# Nanobody design against a heavy-metal-associated domain

The target was a heavy-metal-associated domain-containing protein from Paeniroseomonas aquatica.

Target sequence: MATTLVRPLTFPLWEGPSDELSRFSEVGMVAFRIPNMRCGGCARSVTAALRGVAPASEIRVDMERHEVTVEGGADADALAFALRQAGFKGERLAA

Starting nanobody binder, numbered sequentially along the chain: DVQLVESGGGLVHPGGSLRLSCAASGRTEYTLEYGWFRQAPGKDREFVAAIRVRRGRTYYADSVQGRFTISRDNDKNSVYLQMNSLKPEDTAVYYCAADEAVFDSFKPEYFDYWGRGTQVTVSS

Modelled complex:
């Protein structure tokens, strides 16, 4: 699976430990760890909640790490509130 | 909501080629990934290929790498699967799927929208 493609099925934009931290430092990115996001249905609920706050933003989901990233400068507090309203505790990750 | 309609399936001899099409309509502006999945009789639906909308990156299951090509036409809001060097093992119903996030892997449960499927049969 992870052998020949541009890490497409496992780690396309998340490769490397140091790159992992730096990917959250870009202007306008907000990232959360969501420990109870453990299945596809959970991920779809999380995505829907975040889309309600940031309708035009790219939303990236890392199911292996239980993390989500929202690009485009959406308000982090509004995103966190939307997650809580959907039943998910979003632990904001450092930039 | 997004509606997906597949076409282009059929019967072909081993070694042959087919091109599947998936027409997307509705609220497609939030779609970030399109995928093709397939389901053979008695088996689970499995990933075949995916394309990410914004950068156009493509991804393939190992079993089809080098034989199948996924592509997308922004103007027609359509996704294609070119299938070359077909084998009997490729016989399945092929489904187009779409989702509104960029995932670290491609599993059926991540995709919000699905077509009805189109049958591909590879037989002598």
């Amino acid at each position: 699976m992870a052998t020949t493609l541009v890490r497409p099925l496992t780690f396309p934009l998340w490769e490397g430990p140091s790159d992992e931290l730096s990917r959250f430092s870009e202007v306008g990115m907000v990232a959360f760890r969501i420990p109870n996001m453990r299945c596809g249905g959970c991920a779809r609920s999380v995505t829907a909640a975040l889309r309600g706050v940031a309708p035009a933003s790219e939303i990236r989901v890392d199911m292996e790490r239980h993390e989500v990233t929202v690009e485009g400068g959406a308000d982090a507090d509004a995103l966190a509130f939307a997650l809580r309203q959907a039943g998910f505790k979003g632990e904001r990750l450092a930039a | 909501d997004v509606q997906l309609v597949e076409s282009g399936g059929g019967l072909v001899h081993p070694g042959g080629s087919l091109r599947l099409s998936c027409a997307a309509s509705g609220r497609t502006e939030y779609t970030l990934e399109y995928g093709w999945f397939r389901q053979a009789p008695g088996k689970d639906r499995e990933f075949v290929a995916a394309i990410r909308v914004r950068r156009g990156r493509t991804y393939y299951a190992d079993s089809v790498q080098g034989r199948f090509t996924i592509s997308r036409d922004n103007d027609k809001n359509s996704v294609y699967l070119q299938m070359n060097s077909l084998k009997p093992e490729d016989t399945a119903v092929y489904y187009c799927a779409a989702d509104e996030a960029v995932f670290d892997s491609f599993k059926p449960e991540y995709f919000d929208y699905w077509g009805r499927g189109t049958q591909v049969t590879v037989s002598s």

All structures and binding outcomes here were computed rather than measured.

## CDR3 and the target's strand

Carrying L32→Q, V102→I and F103→Y, the binder formed a stronger predicted interaction than the starting design, and all three substitutions were kept. Binder Q32 still lay against target E58. The larger I102 retained valine's backbone hydrogen bonds to target I59 and V61, while Y103 touched target A43 and V61 but no longer M63. The pose shifted, and no single contact explained the gain.

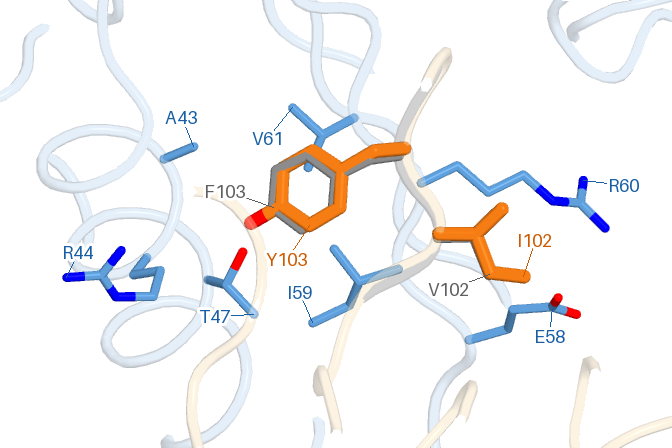
V102→I and F103→Y near target A43 and E58 to V61, with old side chains gray, new ones orange and target residues blue. In every panel, a dashed line is a polar contact in that particular model; the description keeps to bonds found in a majority of the models.

In the R55→L, Y59→I, A101→M mutant, predicted recognition was poorer than in the best design so far. Binder L55 replaced a positive charge near target R60 with packing against E58 and E71, and binder position 59 remained out of steady contact. M101 met target helix residues A43, R44 and T47, whereas alanine had touched strand residue I59. The pose was different, perhaps to accommodate the longer methionine.

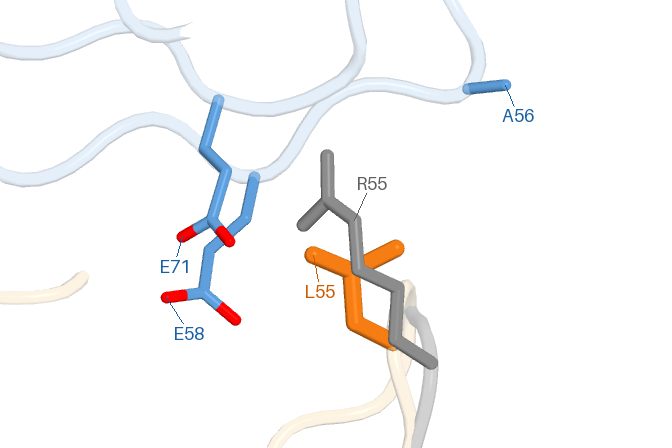
R55→L near target A56, E58 and E71, with the old binder laid onto the new pose.

The Y103→W, Y110→R mutant marked a large predicted regression. It could not be placed reliably on the target, so its contacts were unknown. The tyrosines had covered target G40, A43, V61 and M63, a largely nonpolar patch that may have been ill suited to added bulk or charge.

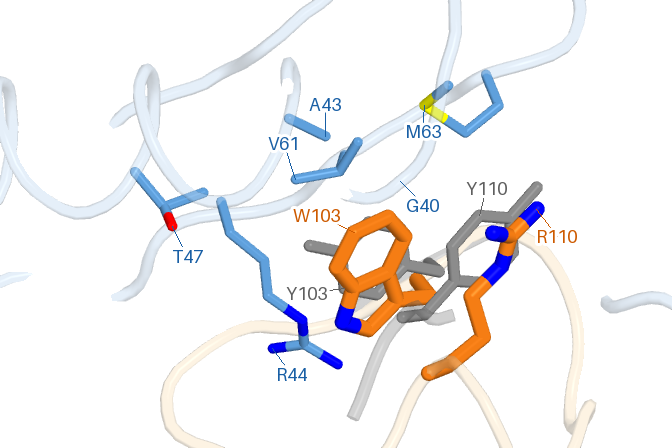
Y103→W and Y110→R near target G40, A43, V61 and M63.

## The strand and its surroundings

When the binder took on R57→Y and D99→A, predicted binding improved, and both were carried forward. Neither position touched the target steadily before or after, suggesting an indirect effect. In the shifted pose, binder Q32 hydrogen-bonded to the backbone of target I59, and target R7 gained a salt bridge from binder E33 and a hydrogen bond from the Y103 backbone. Binder R54 lost its salt bridge to target E58.

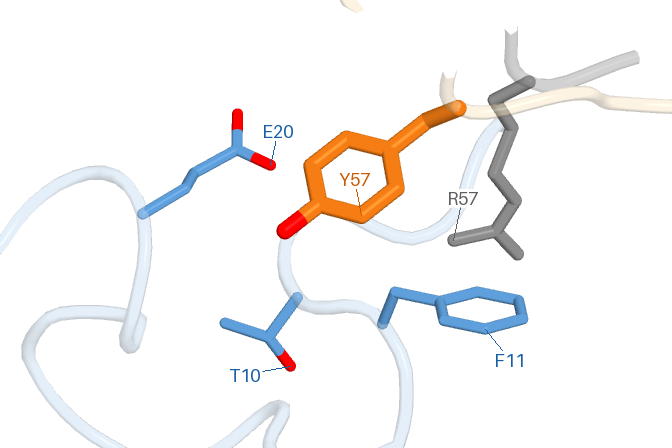
R57→Y with target T10, F11 and E20.

With Y57→R and I102→V, the modelled interaction was weaker than that of the best design so far. Binder R57 only grazed target T10 and P12. V102 kept the backbone bonds but lost isoleucine's packing against target E58 and R60, so the missing carbon may have mattered.

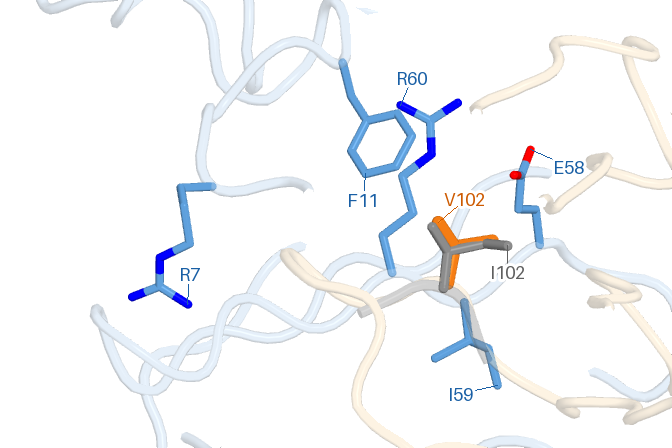
I102→V beside target E58, I59 and R60.

In the Y57→K, D104→T, F106→L mutant, predicted recognition improved, making it the best design so far. Binder K57, like the tyrosine, made no lasting contact, and L106 merely brushed target R7 where phenylalanine had engaged L5 and R7. T104 gave up several hydrogen bonds but kept the backbone bond to target V61. It also removed a negative charge beside target D62 and E64, and that relief plausibly outweighed the lost contacts.

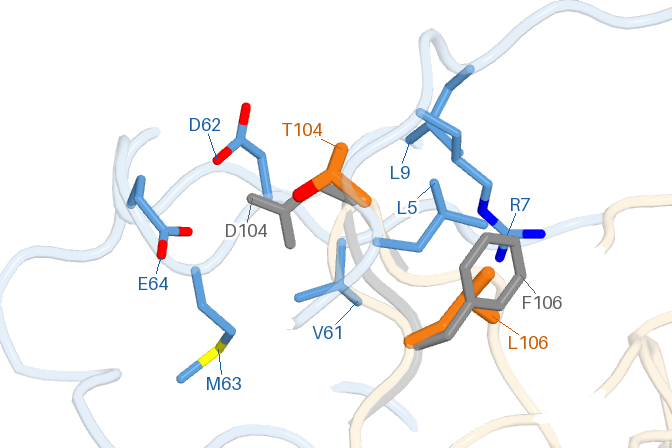
D104→T and F106→L near target L5, R7, D62 and E64.

## Packing around target E58 and M63

The combination Q32→N, Y103→H and Y110→L was a large step back in predicted binding. Binder N32 lost the hydrogen bond to the target S57 backbone, though it gained one to R51. H103 no longer reached target A43 or M63, and L110 lost target G40. The smaller side chains may have covered this patch too thinly.

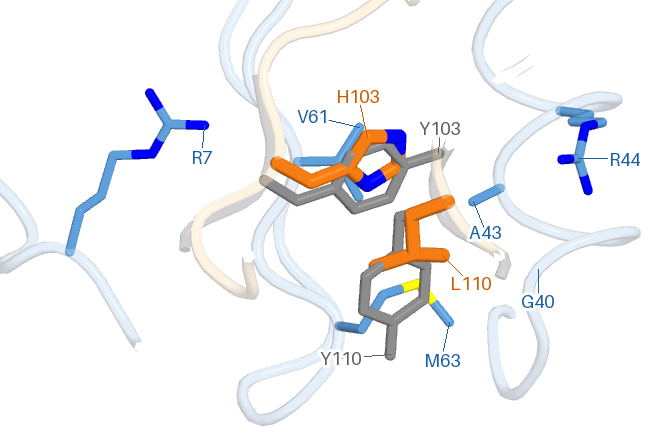
Y103→H and Y110→L near target G40, A43, V61 and M63.

Giving the binder R55→L, I102→V and Y110→R brought a large loss of predicted binding. Binder L55 made only a glancing new contact with target E58. V102 exchanged packing against target L9 and E58 for R60 and lost its backbone bond to I59. R110 left target G40 and placed a charged side chain against nonpolar M63, probably a poor match.

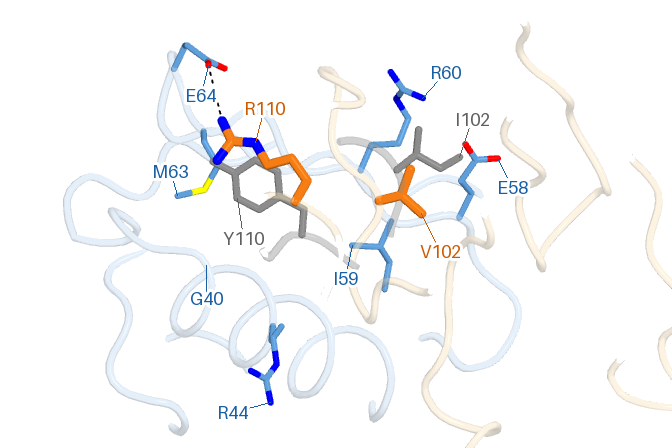
I102→V and Y110→R near target G40, E58, I59 and M63.

Carrying R54→L and I102→D, the binder formed a far weaker computed interaction. Binder position 54 skimmed target E58 either way. D102 preserved the backbone bonds but put a carboxylate near that same glutamate, so repulsion had likely replaced favorable packing.

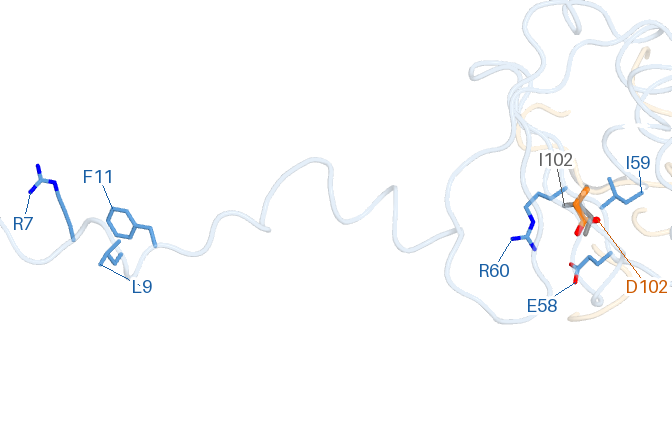
I102→D beside target L9, E58, I59 and R60.

In the Y30→F, R55→N, Y110→F mutant, predicted recognition was poorer. Binder F30 still touched target R51 and P55, F110 still touched target G40 and M63, and position 55 stayed unengaged. Binder Y103 lost target M63, but other contacts were gained, leaving the decline without a clear explanation.

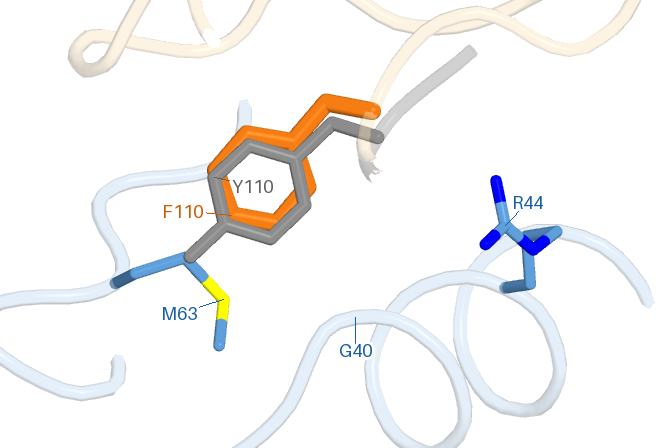
Y110→F near target G40, R44 and M63.

The pair Y103→W and S105→L was a predicted regression from the best design so far. Binder W103 kept the tyrosine's packing partners and added a hydrogen bond from its backbone to target R7. L105 rested against target V6 and E64, where serine had scarcely reached E64. These added contacts did not account for the result.

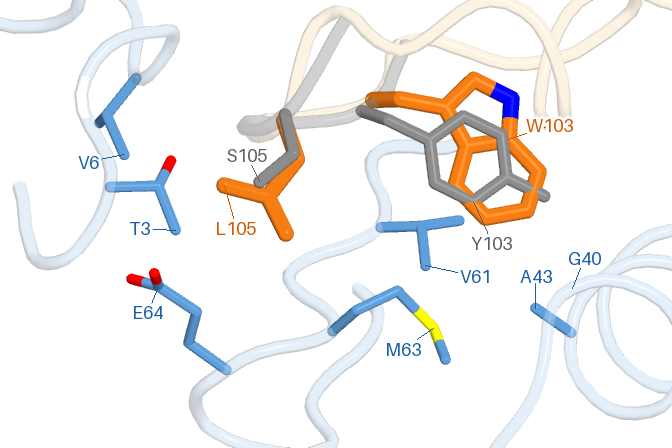
Y103→W and S105→L near target V6, A43, M63 and E64.

## Along the target's helix

When the binder took on I102→L and D112→L, predicted binding fell. Binder L102 kept the backbone bonds and target E58 contact, trading L9 for R60. L112 still touched target R44 but could not form aspartate's salt bridge, a plausible cost that could not be separated from the change at 102.

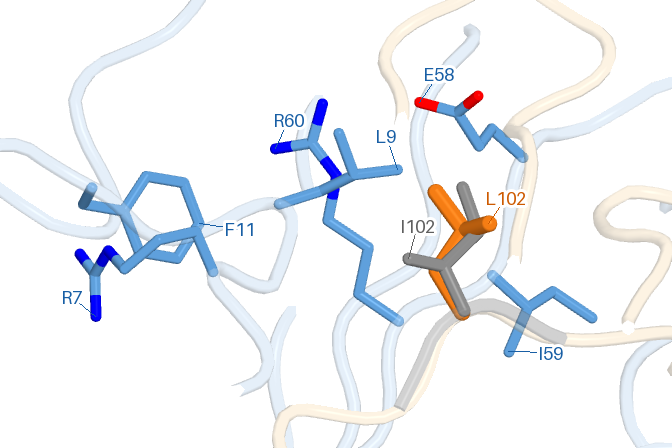
I102→L beside target L9, E58, I59 and R60.

With Q32→N, A101→Y and S105→L, the predicted interaction was far weaker, and no dependable model of the complex emerged. Binder Q32 had bonded to the backbone of target S57 and I59, and S105 had lain at the edge of target E64. A101 had sat against target T47 and I59, between helix and strand, where a tyrosine ring may not have fitted.

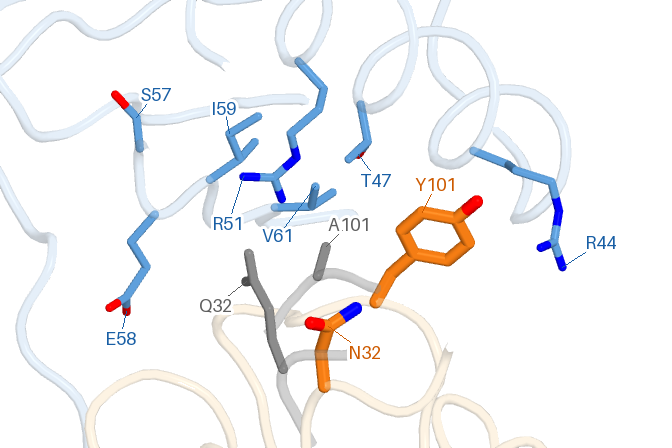
A101→Y and Q32→N near target T47, R51, S57 and I59.

In the Y30→F, E109→P mutant, predicted recognition about equalled that of the best design so far, which was retained. Binder F30 kept target R51 but lost P55. Position 109 bonded to target R44 through its backbone, and proline preserved that bond, which may explain why it was tolerated.

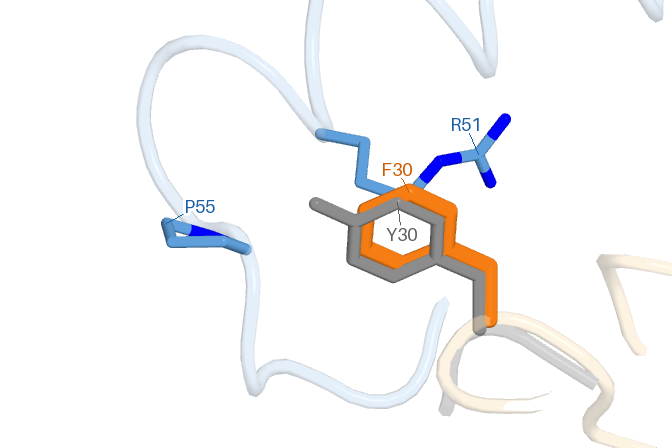
Y30→F beside target R51 and P55.

## The acidic ends of the strand

The R52→T, S105→E mutant registered a predicted improvement, and both substitutions were kept. Locally this was puzzling: binder T52 lost arginine's salt bridge to target E58, and E105 brought a like charge near target E64. However, the pose shifted, with binder Q32 settling against target I59 and binder R54 gaining packing and a hydrogen bond at target A56. The benefit may have come from this rearrangement.

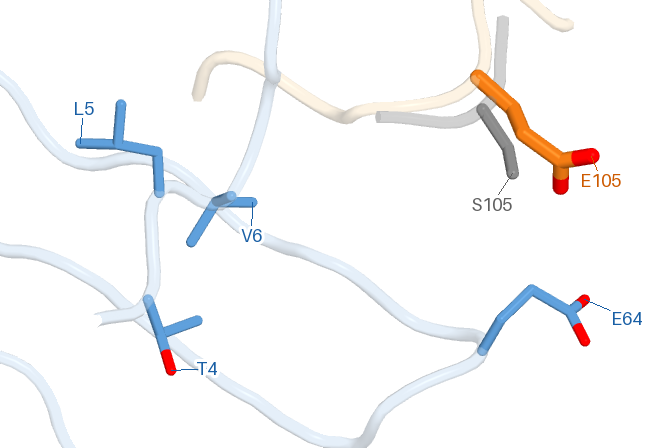
S105→E near target V6 and E64.

Adding Q32→M, R55→Y and T104→N resulted in a loss of predicted binding. Binder M32 lacked the amide that had bonded to the backbone of target S57 and I59. Y55 replaced the salt bridges that R55 now made to target E58 and E71 with packing and a hydrogen bond. N104 added bonds to target R7, D62 and M63, apparently too little to compensate.

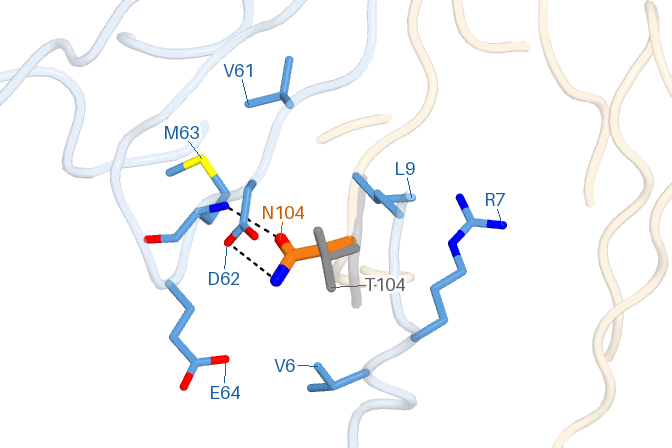
T104→N near target R7, V61, D62 and M63.

## The whole interface

The best design overall carried L32→Q, R52→T, R57→K, D99→A, V102→I, F103→Y, D104→T, S105→E and F106→L. It was modelled with confidence and predicted to bind far better than the start.

Final sequence: DVQLVESGGGLVHPGGSLRLSCAASGRTEYTQEYGWFRQAPGKDREFVAAITVRRGKTYYADSVQGRFTISRDNDKNSVYLQMNSLKPEDTAVYYCAAAEAIYTELKPEYFDYWGRGTQVTVSS

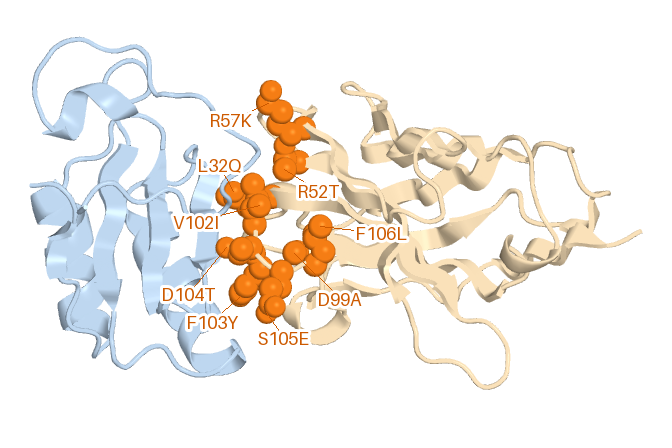
The final complex, with the target pale blue, the binder pale orange and side chains that differ from the start as orange spheres.

The predictions favored a CDR3 whose backbone paired with target I59 and V61 through binder positions 102 and 104. Isoleucine was preferred at 102 and neutral threonine at 104, with a small alanine at 101 and tyrosines at 103 and 110 over the nonpolar patch around target M63. Binder Q32 supplied an amide for the strand's backbone. Around this core, binder E33, E100 and D112 paired with target R7, R51 and R44 respectively, and binder R55 with target E58 and E71.

Because substitutions always came in groups, these preferences were inferences. The predictions disfavored designs with a negative charge at binder position 102, a bulky residue at 101, a replacement for Q32, Y103 or Y110, or no acid at 112.